Scientist: The target is a DUF982 domain-containing protein from Hyphomicrobiales: MSKCIENDHLLMSKAVREWYRYYEVEWDDQASSFLCDAAIELYNEGCRSLEEMATVLIGTYVGLAATRVNAPSSNSVH

The starting minibinder is: NPKKRTRREVRRFLKELKKVAEEEGDEEMVKIVEEIQEEAEKQDGAEALVMFAYTVLTIILKFYPNRSRRIKRMIRRILRLLLRLLRRLRQ

Structure prediction before any mutation:
Amino acid sequence: MSKCIENDHLLMSKAVREWYRYYEVEWDDQASSFLCDAAIELYNEGCRSLEEMATVLIGTYVGLAATRVNAPSSNSVH
Amino acid sequence: NPKKRTRREVRRFLKELKKVAEEEGDEEMVKIVEEIQEEAEKQDGAEALVMFAYTVLTIILKFYPNRSRRIKRMIRRILRLLLRLLRRLRQ
């Protein structure tokens, strides 16, 4: 089972990538920082399934995705 | 060729990180970088490669914090360089 430990960082990075694939949003470093922190927390809580980790990220960070899908951060009124 | 240049730059960054890890005697980090190098070769496209490298190195910095200062500084430098590459690809 030592192989699983050696691949921990790949598991978490793939789960973050699944969040982007699900919402079809453009990658950015701020969103990735939040998602990486969340993936690490799930891993430390015992999550070892890519599918479960990705599902939790997708279900939890809906608001983050919404800010990226709609060309977001500008208060569109100026 | 921007795709070929990007792949060459990411390979160079990972080789530099591996060299620093070897000089620091951090055999665990050497193995981690070798795994990243292998997975990087599977990425299809320049943007996907940069996104993969940035994401996995961010996780390494956060998840494996007990690394030497020199290794951490090299990772942070690579993260900045990867953002530059990504911005160029998106122009």

Colleague: All structures and binding outcomes here are computational estimates, and none has been measured.

Scientist: The first round changes the binder with K31->E, I32->F and V56->F. K31 forms a salt bridge with target E6, I32 touches target H9, and V56 touches target H9 and S13. What happens?

Colleague: These changes are expected to reduce affinity, so we keep the starting design. Both phenylalanines reach target H9, but E31 loses the salt bridge and F56 trades target S13 for L10. Charge reversal or added bulk could be responsible.

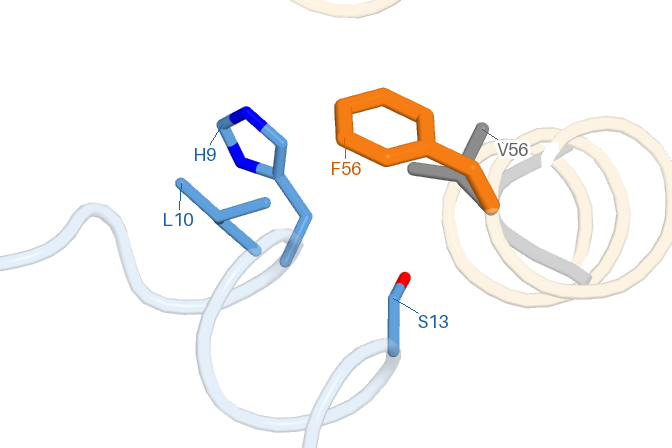
V56->F beside target H9, L10 and S13, with the old side chain gray, the new one orange and target residues blue. Only one of the repeated predictions is pictured each time, with dashes for its possible hydrogen bonds; the description keeps to bonds found in a majority of the models.

Scientist: What about A48->E, in helix 3? The alanine has no stable contact with the target.

Colleague: That is expected to enhance affinity, giving the best design so far. E48 forms a salt bridge with target R17, and this added charge pair probably explains the gain.

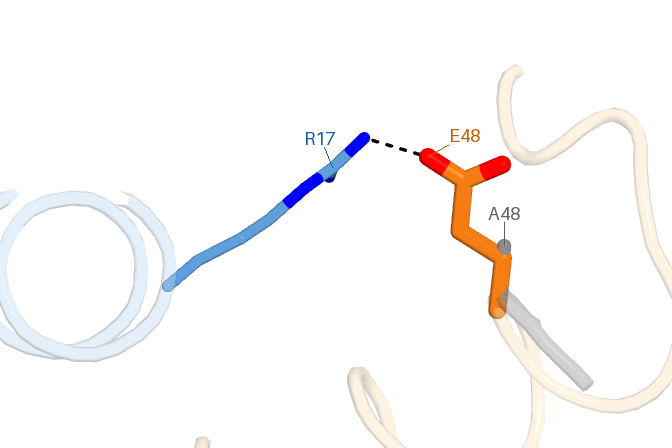
A48->E beside target R17.

Scientist: On top of that, helix 3 gets V50->I, Y54->W and T55->I. V50 is off the interface, Y54 lies against target W27 and D29, and T55 against target S13 and V16.

Colleague: Enhanced affinity is expected, and all three carry forward. W54 adds target S32, I55 keeps the threonine's partners, and I50 stays off the interface. A broader ring and more hydrophobic surface may improve packing, though the contributions can't be separated.

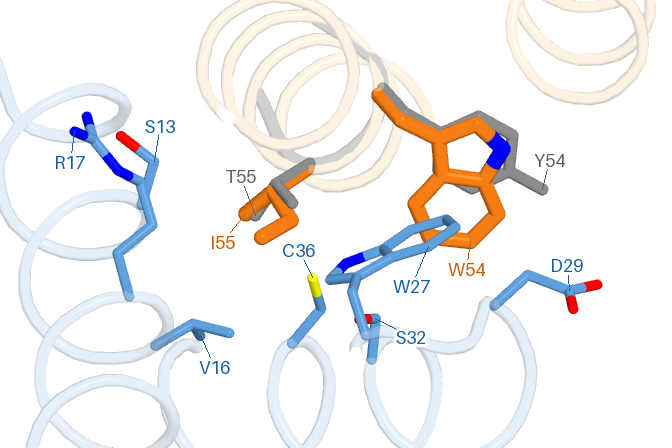
T55->I and Y54->W with target S13, V16, W27, D29 and S32.

Scientist: And I32->M, F63->L and R90->P? I32 touches target H9, and F63 rests against target M12, I40 and Y43. R90 pairs with target E26 and hydrogen-bonds to the target's W27 backbone.

Colleague: They are expected to reduce affinity sharply. M32 keeps its contact, but L63 retains only target I40, and P90 loses its partners. Proline may also distort the end of helix 4.

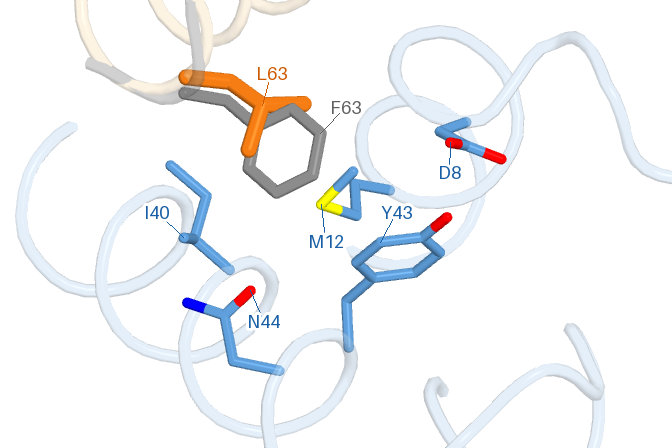
F63->L with target M12, I40 and Y43.

Scientist: How do W54->F and K62->R fare? W54 covers target W27, D29 and S32, while K62 touches target I40 and forms a salt bridge with D37.

Colleague: Affinity is expected to fall. R62 keeps the bridge and hydrogen-bonds to target S33, but leaves I40, while F54 leaves target W27. The lost packing may outweigh the new bonding.

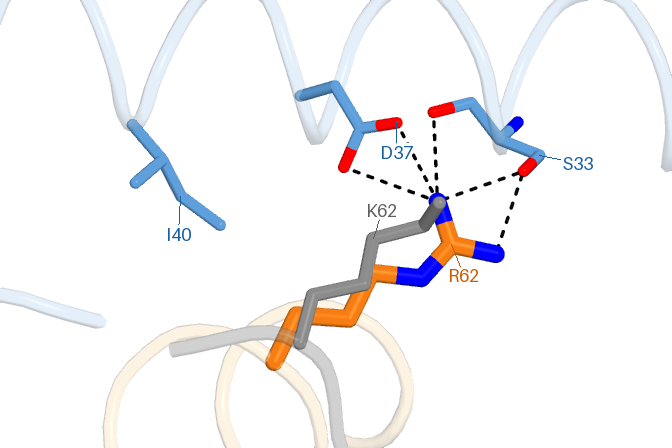
K62->R with target S33, D37 and I40.

Scientist: Take W54->T, F63->E and Y64->H. W54 and F63 sit on their target patches around W27 and M12, respectively, and Y64, in a loop, hydrogen-bonds to target H9.

Colleague: A large reduction in affinity is expected. T54 reaches only target W27, and H64 just grazes target H9. E63 bonds to that histidine but gives up the hydrophobic patch and sits near target D8, which probably repels it.

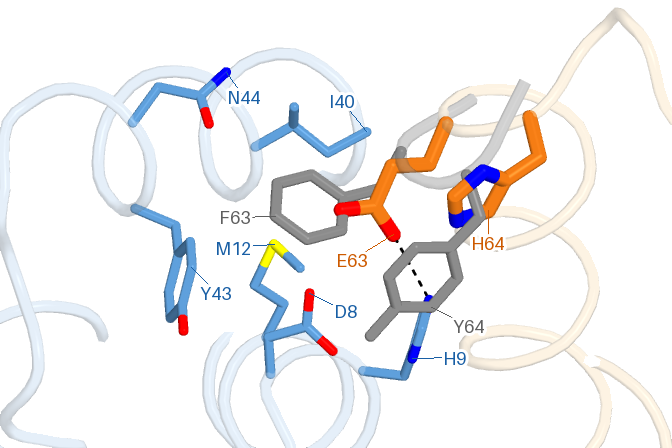
F63->E and Y64->H with target D8, H9, M12, I40 and Y43.

Scientist: What about E35->A and R90->Y? E35, in helix 2, hydrogen-bonds to target H9, and R90 holds target E26 and W27.

Colleague: The pair is expected to reduce affinity greatly. Both new side chains merely brush the target, and binder Y64 loses its bond to target H9. The missing polar interactions are a likely cause.

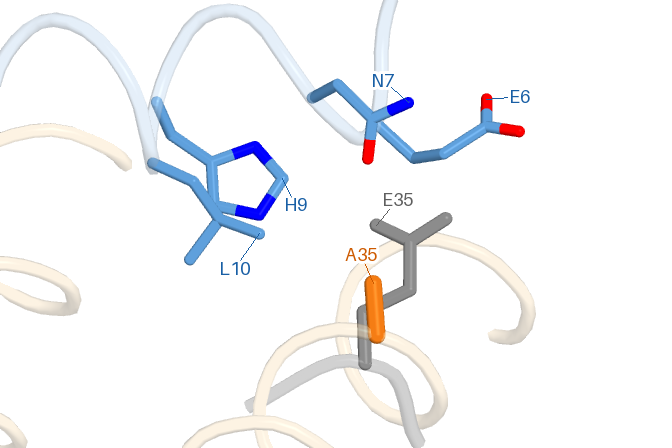
E35->A with target E6, N7, H9 and L10.

Scientist: And M51->W with L86->Y? Both existing residues touch target W27, and M51 also meets target Y20.

Colleague: Affinity is expected to stay about the same, so neither is kept. Both new rings touch target W27, and W51 trades target Y20 for D28 and D29. However, binder W54, L83 and R90 lose their contacts with W27, so gains and losses may cancel.

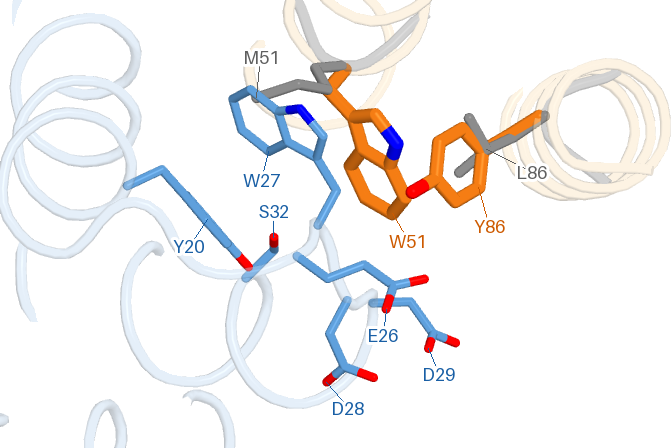
M51->W and L86->Y with target Y20, W27, D28 and D29.

Scientist: Consider Q43->W and F63->W. Q43 hydrogen-bonds from a loop to target R17, and F63 covers target M12, I40 and Y43.

Colleague: That is expected to reduce affinity. W43 lies against target R17 without the bond. W63 keeps the patch and adds target D8, but neighbouring binder Y64 loses target H9, perhaps displaced by the larger ring.

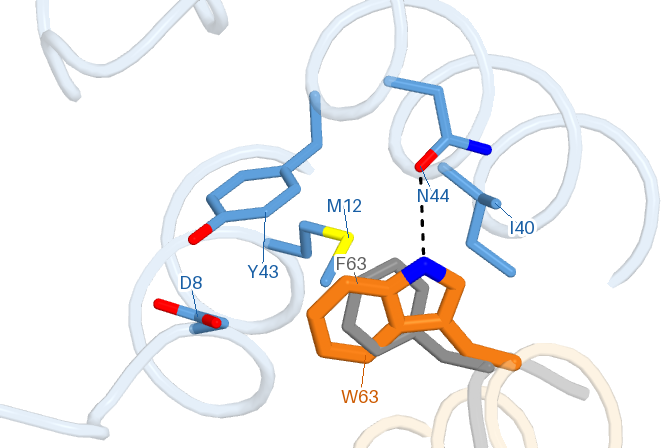
F63->W with target D8, M12, I40 and Y43.

Scientist: What do W54->F and M74->R do? W54 touches target W27, D29 and S32, while M74, in helix 4, has no lasting target contact.

Colleague: Expected affinity drops steeply, and the contacts don't explain it. F54 keeps the same partners, and R74 stays off the interface. The smaller ring might pack less well, or arginine might unsettle the binder's fold.

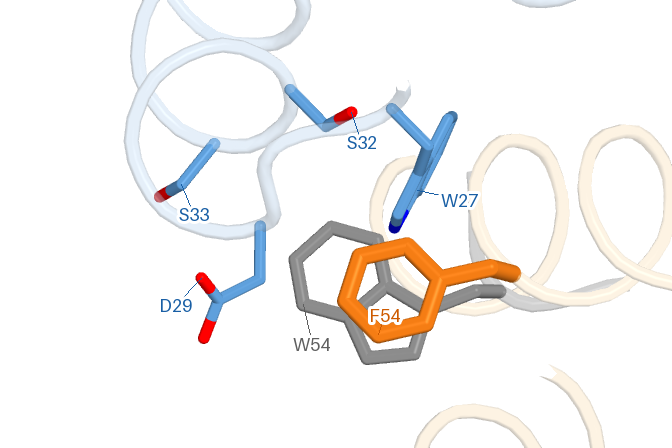
W54->F with target W27, D29, S32 and S33.

Scientist: Next are I55->L, K62->H and L83->K. I55 meets target S13 and V16, K62 meets target D37 and I40, and L83 meets target W27 and D29.

Colleague: They are expected to reduce affinity. L55 adds target R17 and S32, and K83 forms a salt bridge with target D29 but leaves W27. H62 manages only a hydrogen bond to target D37. The additions apparently don't repay the losses.

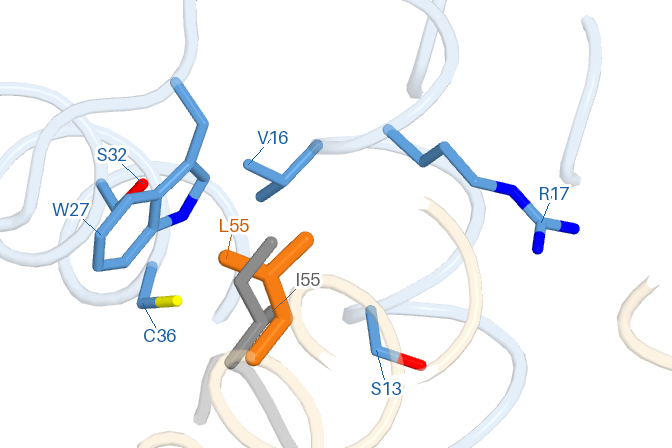
I55->L with target S13, V16, R17 and S32.

Scientist: How about E35->D and E39->R, in helix 2? E35 bonds to target H9, while E39 touches target L10 and forms a salt bridge with K14.

Colleague: These are expected to enhance affinity, and both join the best design so far. The contacts offer no clear reason: D35 only skims target L10, and R39 touches it while sitting near the target's similarly charged K14. Binder M51 gains target R17, so a shift in packing may contribute.

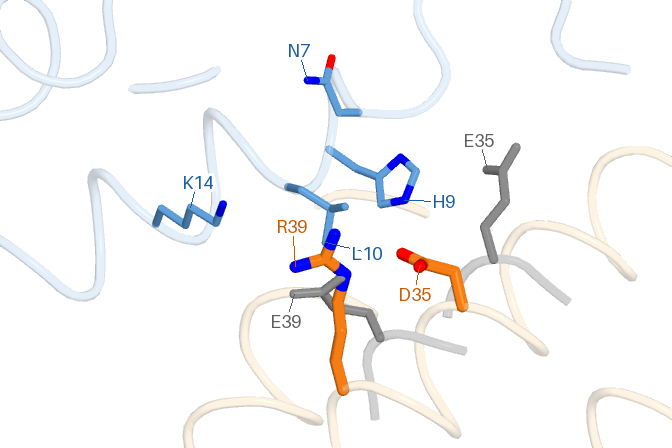
E39->R and E35->D with target N7, H9, L10 and K14.

Scientist: From there, what about Q43->E, D44->E and W54->F? Q43 bonds to target R17, D44 has no regular partner, and W54 now spans target W27, D29, S32 and S33.

Colleague: Greatly reduced affinity is expected. E43 forms a salt bridge with target R17, E44 remains unengaged, and F54 loses target S33. Every round containing F54 has fared worse, which casts suspicion on the smaller ring, although it never appears alone.

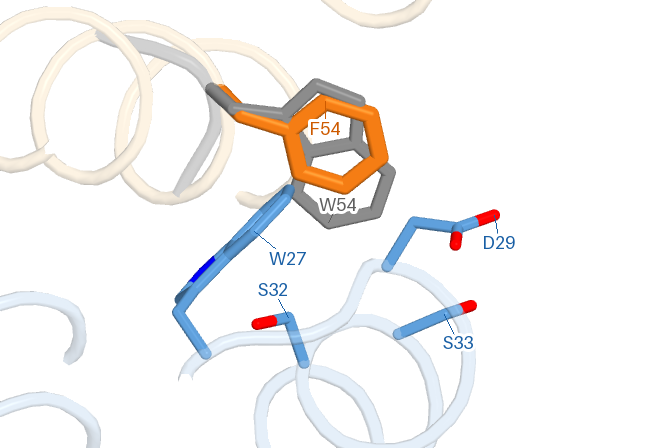
W54->F with target W27, D29, S32 and S33.

Scientist: And E28->D, I55->N and R90->K? E28 pairs with target K3, I55 rests on target S13 and V16, and R90 holds target E26 and W27.

Colleague: They are expected to reduce affinity substantially. D28 loses its salt bridge, and K90 keeps only its bridge to target E26. N55 swaps packing for hydrogen bonds to target W27 and S32, which may not offset the cost of burying a polar group.

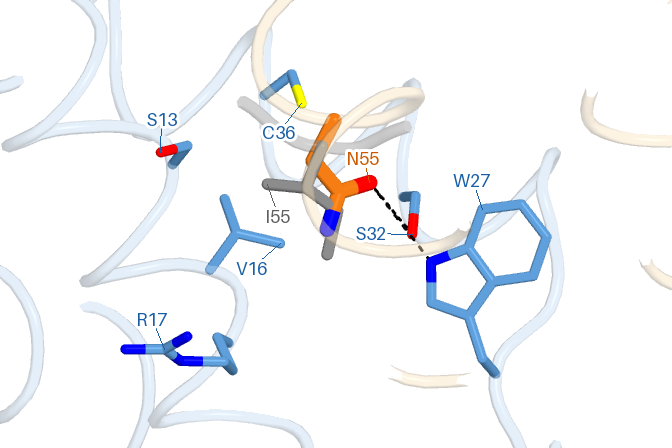
I55->N with target S13, V16, W27 and S32.

Scientist: What follows from Q43->P and W54->Y? Q43 bonds to target R17, and W54 covers target W27, D29, S32 and S33.

Colleague: Affinity is expected to be much lower. P43 disengages, and Y54 keeps only target D29. Proline cannot make glutamine's side-chain bond, and tyrosine probably covers this surface less well than tryptophan.

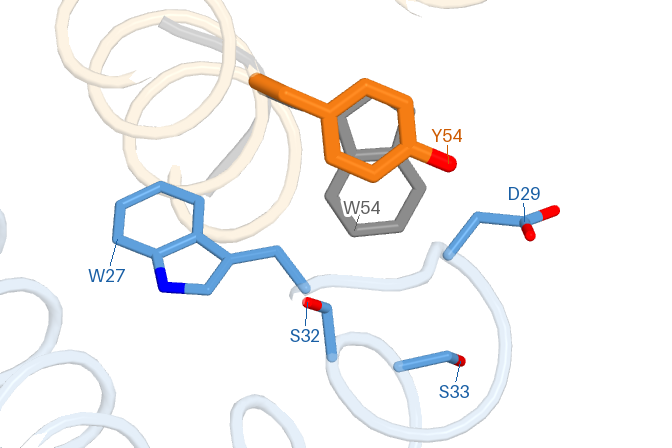
W54->Y with target W27, D29, S32 and S33.

Scientist: Take I32->N, D35->F and M51->D. I32 touches target H9, D35 grazes target L10, and M51 lies against target R17, Y20 and W27.

Colleague: The set is expected to reduce affinity. N32 adds target I5, F35 settles against target L10, and D51 forms a salt bridge with target R17 but loses Y20. A short, charged side chain may suit that aromatic neighbourhood poorly. Binder Y64 also loses its bond to target H9.

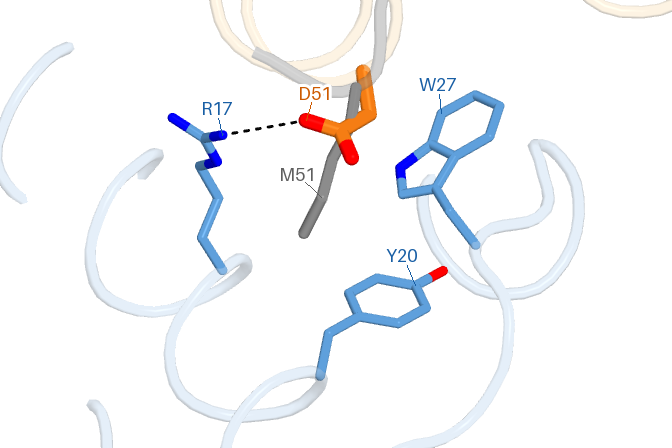
M51->D with target R17, Y20 and W27.

Scientist: And I60->T with L83->Y? I60, in helix 3, touches target H9, and L83, in helix 4, touches target W27 and D29.

Colleague: These are expected to reduce affinity sharply. T60 loses its contact, Y83 retains only target D29, and binder Q43 no longer bonds to target R17. Poorer packing against the target's H9 and W27 rings is a plausible cause.

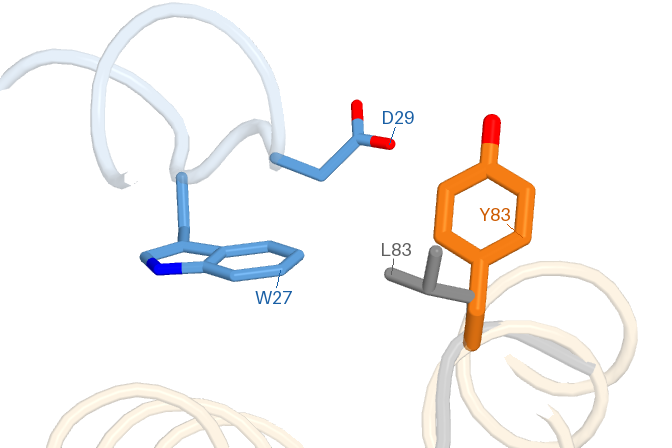
L83->Y with target W27 and D29.

Scientist: Which design is best overall?

Colleague: The one carrying E35->D, E39->R, A48->E, V50->I, Y54->W and T55->I. Together they are expected to enhance affinity greatly over the start, and the interface is confidently predicted. Its sequence is: NPKKRTRREVRRFLKELKKVAEEEGDEEMVKIVEDIQERAEKQDGAEELIMFAWIVLTIILKFYPNRSRRIKRMIRRILRLLLRLLRRLRQ

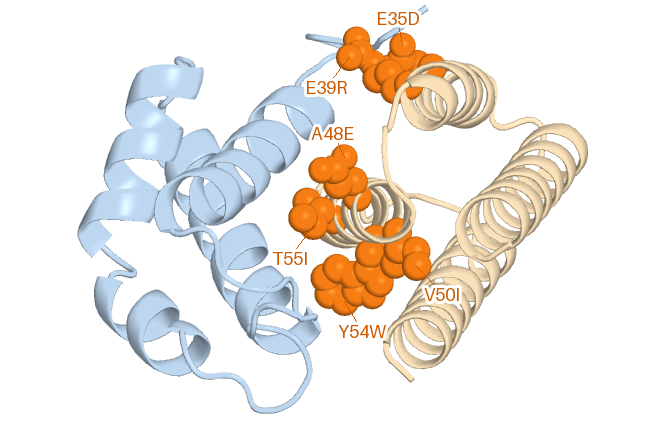
The final complex, with the target pale blue, the binder pale orange and side chains that differ from the start as orange spheres.

Scientist: So what does this target want from a binder?

Colleague: The predictions favor a largely hydrophobic face on helix 3. That means methionine at 51 against target R17, Y20 and W27, tryptophan at 54 across target W27, D29, S32 and S33, isoleucine at 55 against target S13 and V16, and phenylalanine at 63 against target M12, I40 and Y43. Binder I59, I60 and Y64 gather around target H9, while binder L83 and L86 meet target W27.

Around that face, they favor polar partners: binder Q43 and E48 for target R17, binder K62 for target D37, and binder R90 for target E26. Only E48 is supported by a lone change, and its salt bridge is not evident in the final model. Binder D35 and R39 are favored together, for unclear reasons.

The predictions generally disfavor combinations that shrink the rings at 54 or 63, make the hydrophobic face polar, or put proline at 43 or 90. Extra bulk or a new salt bridge tends not to help when existing contacts are lost with it.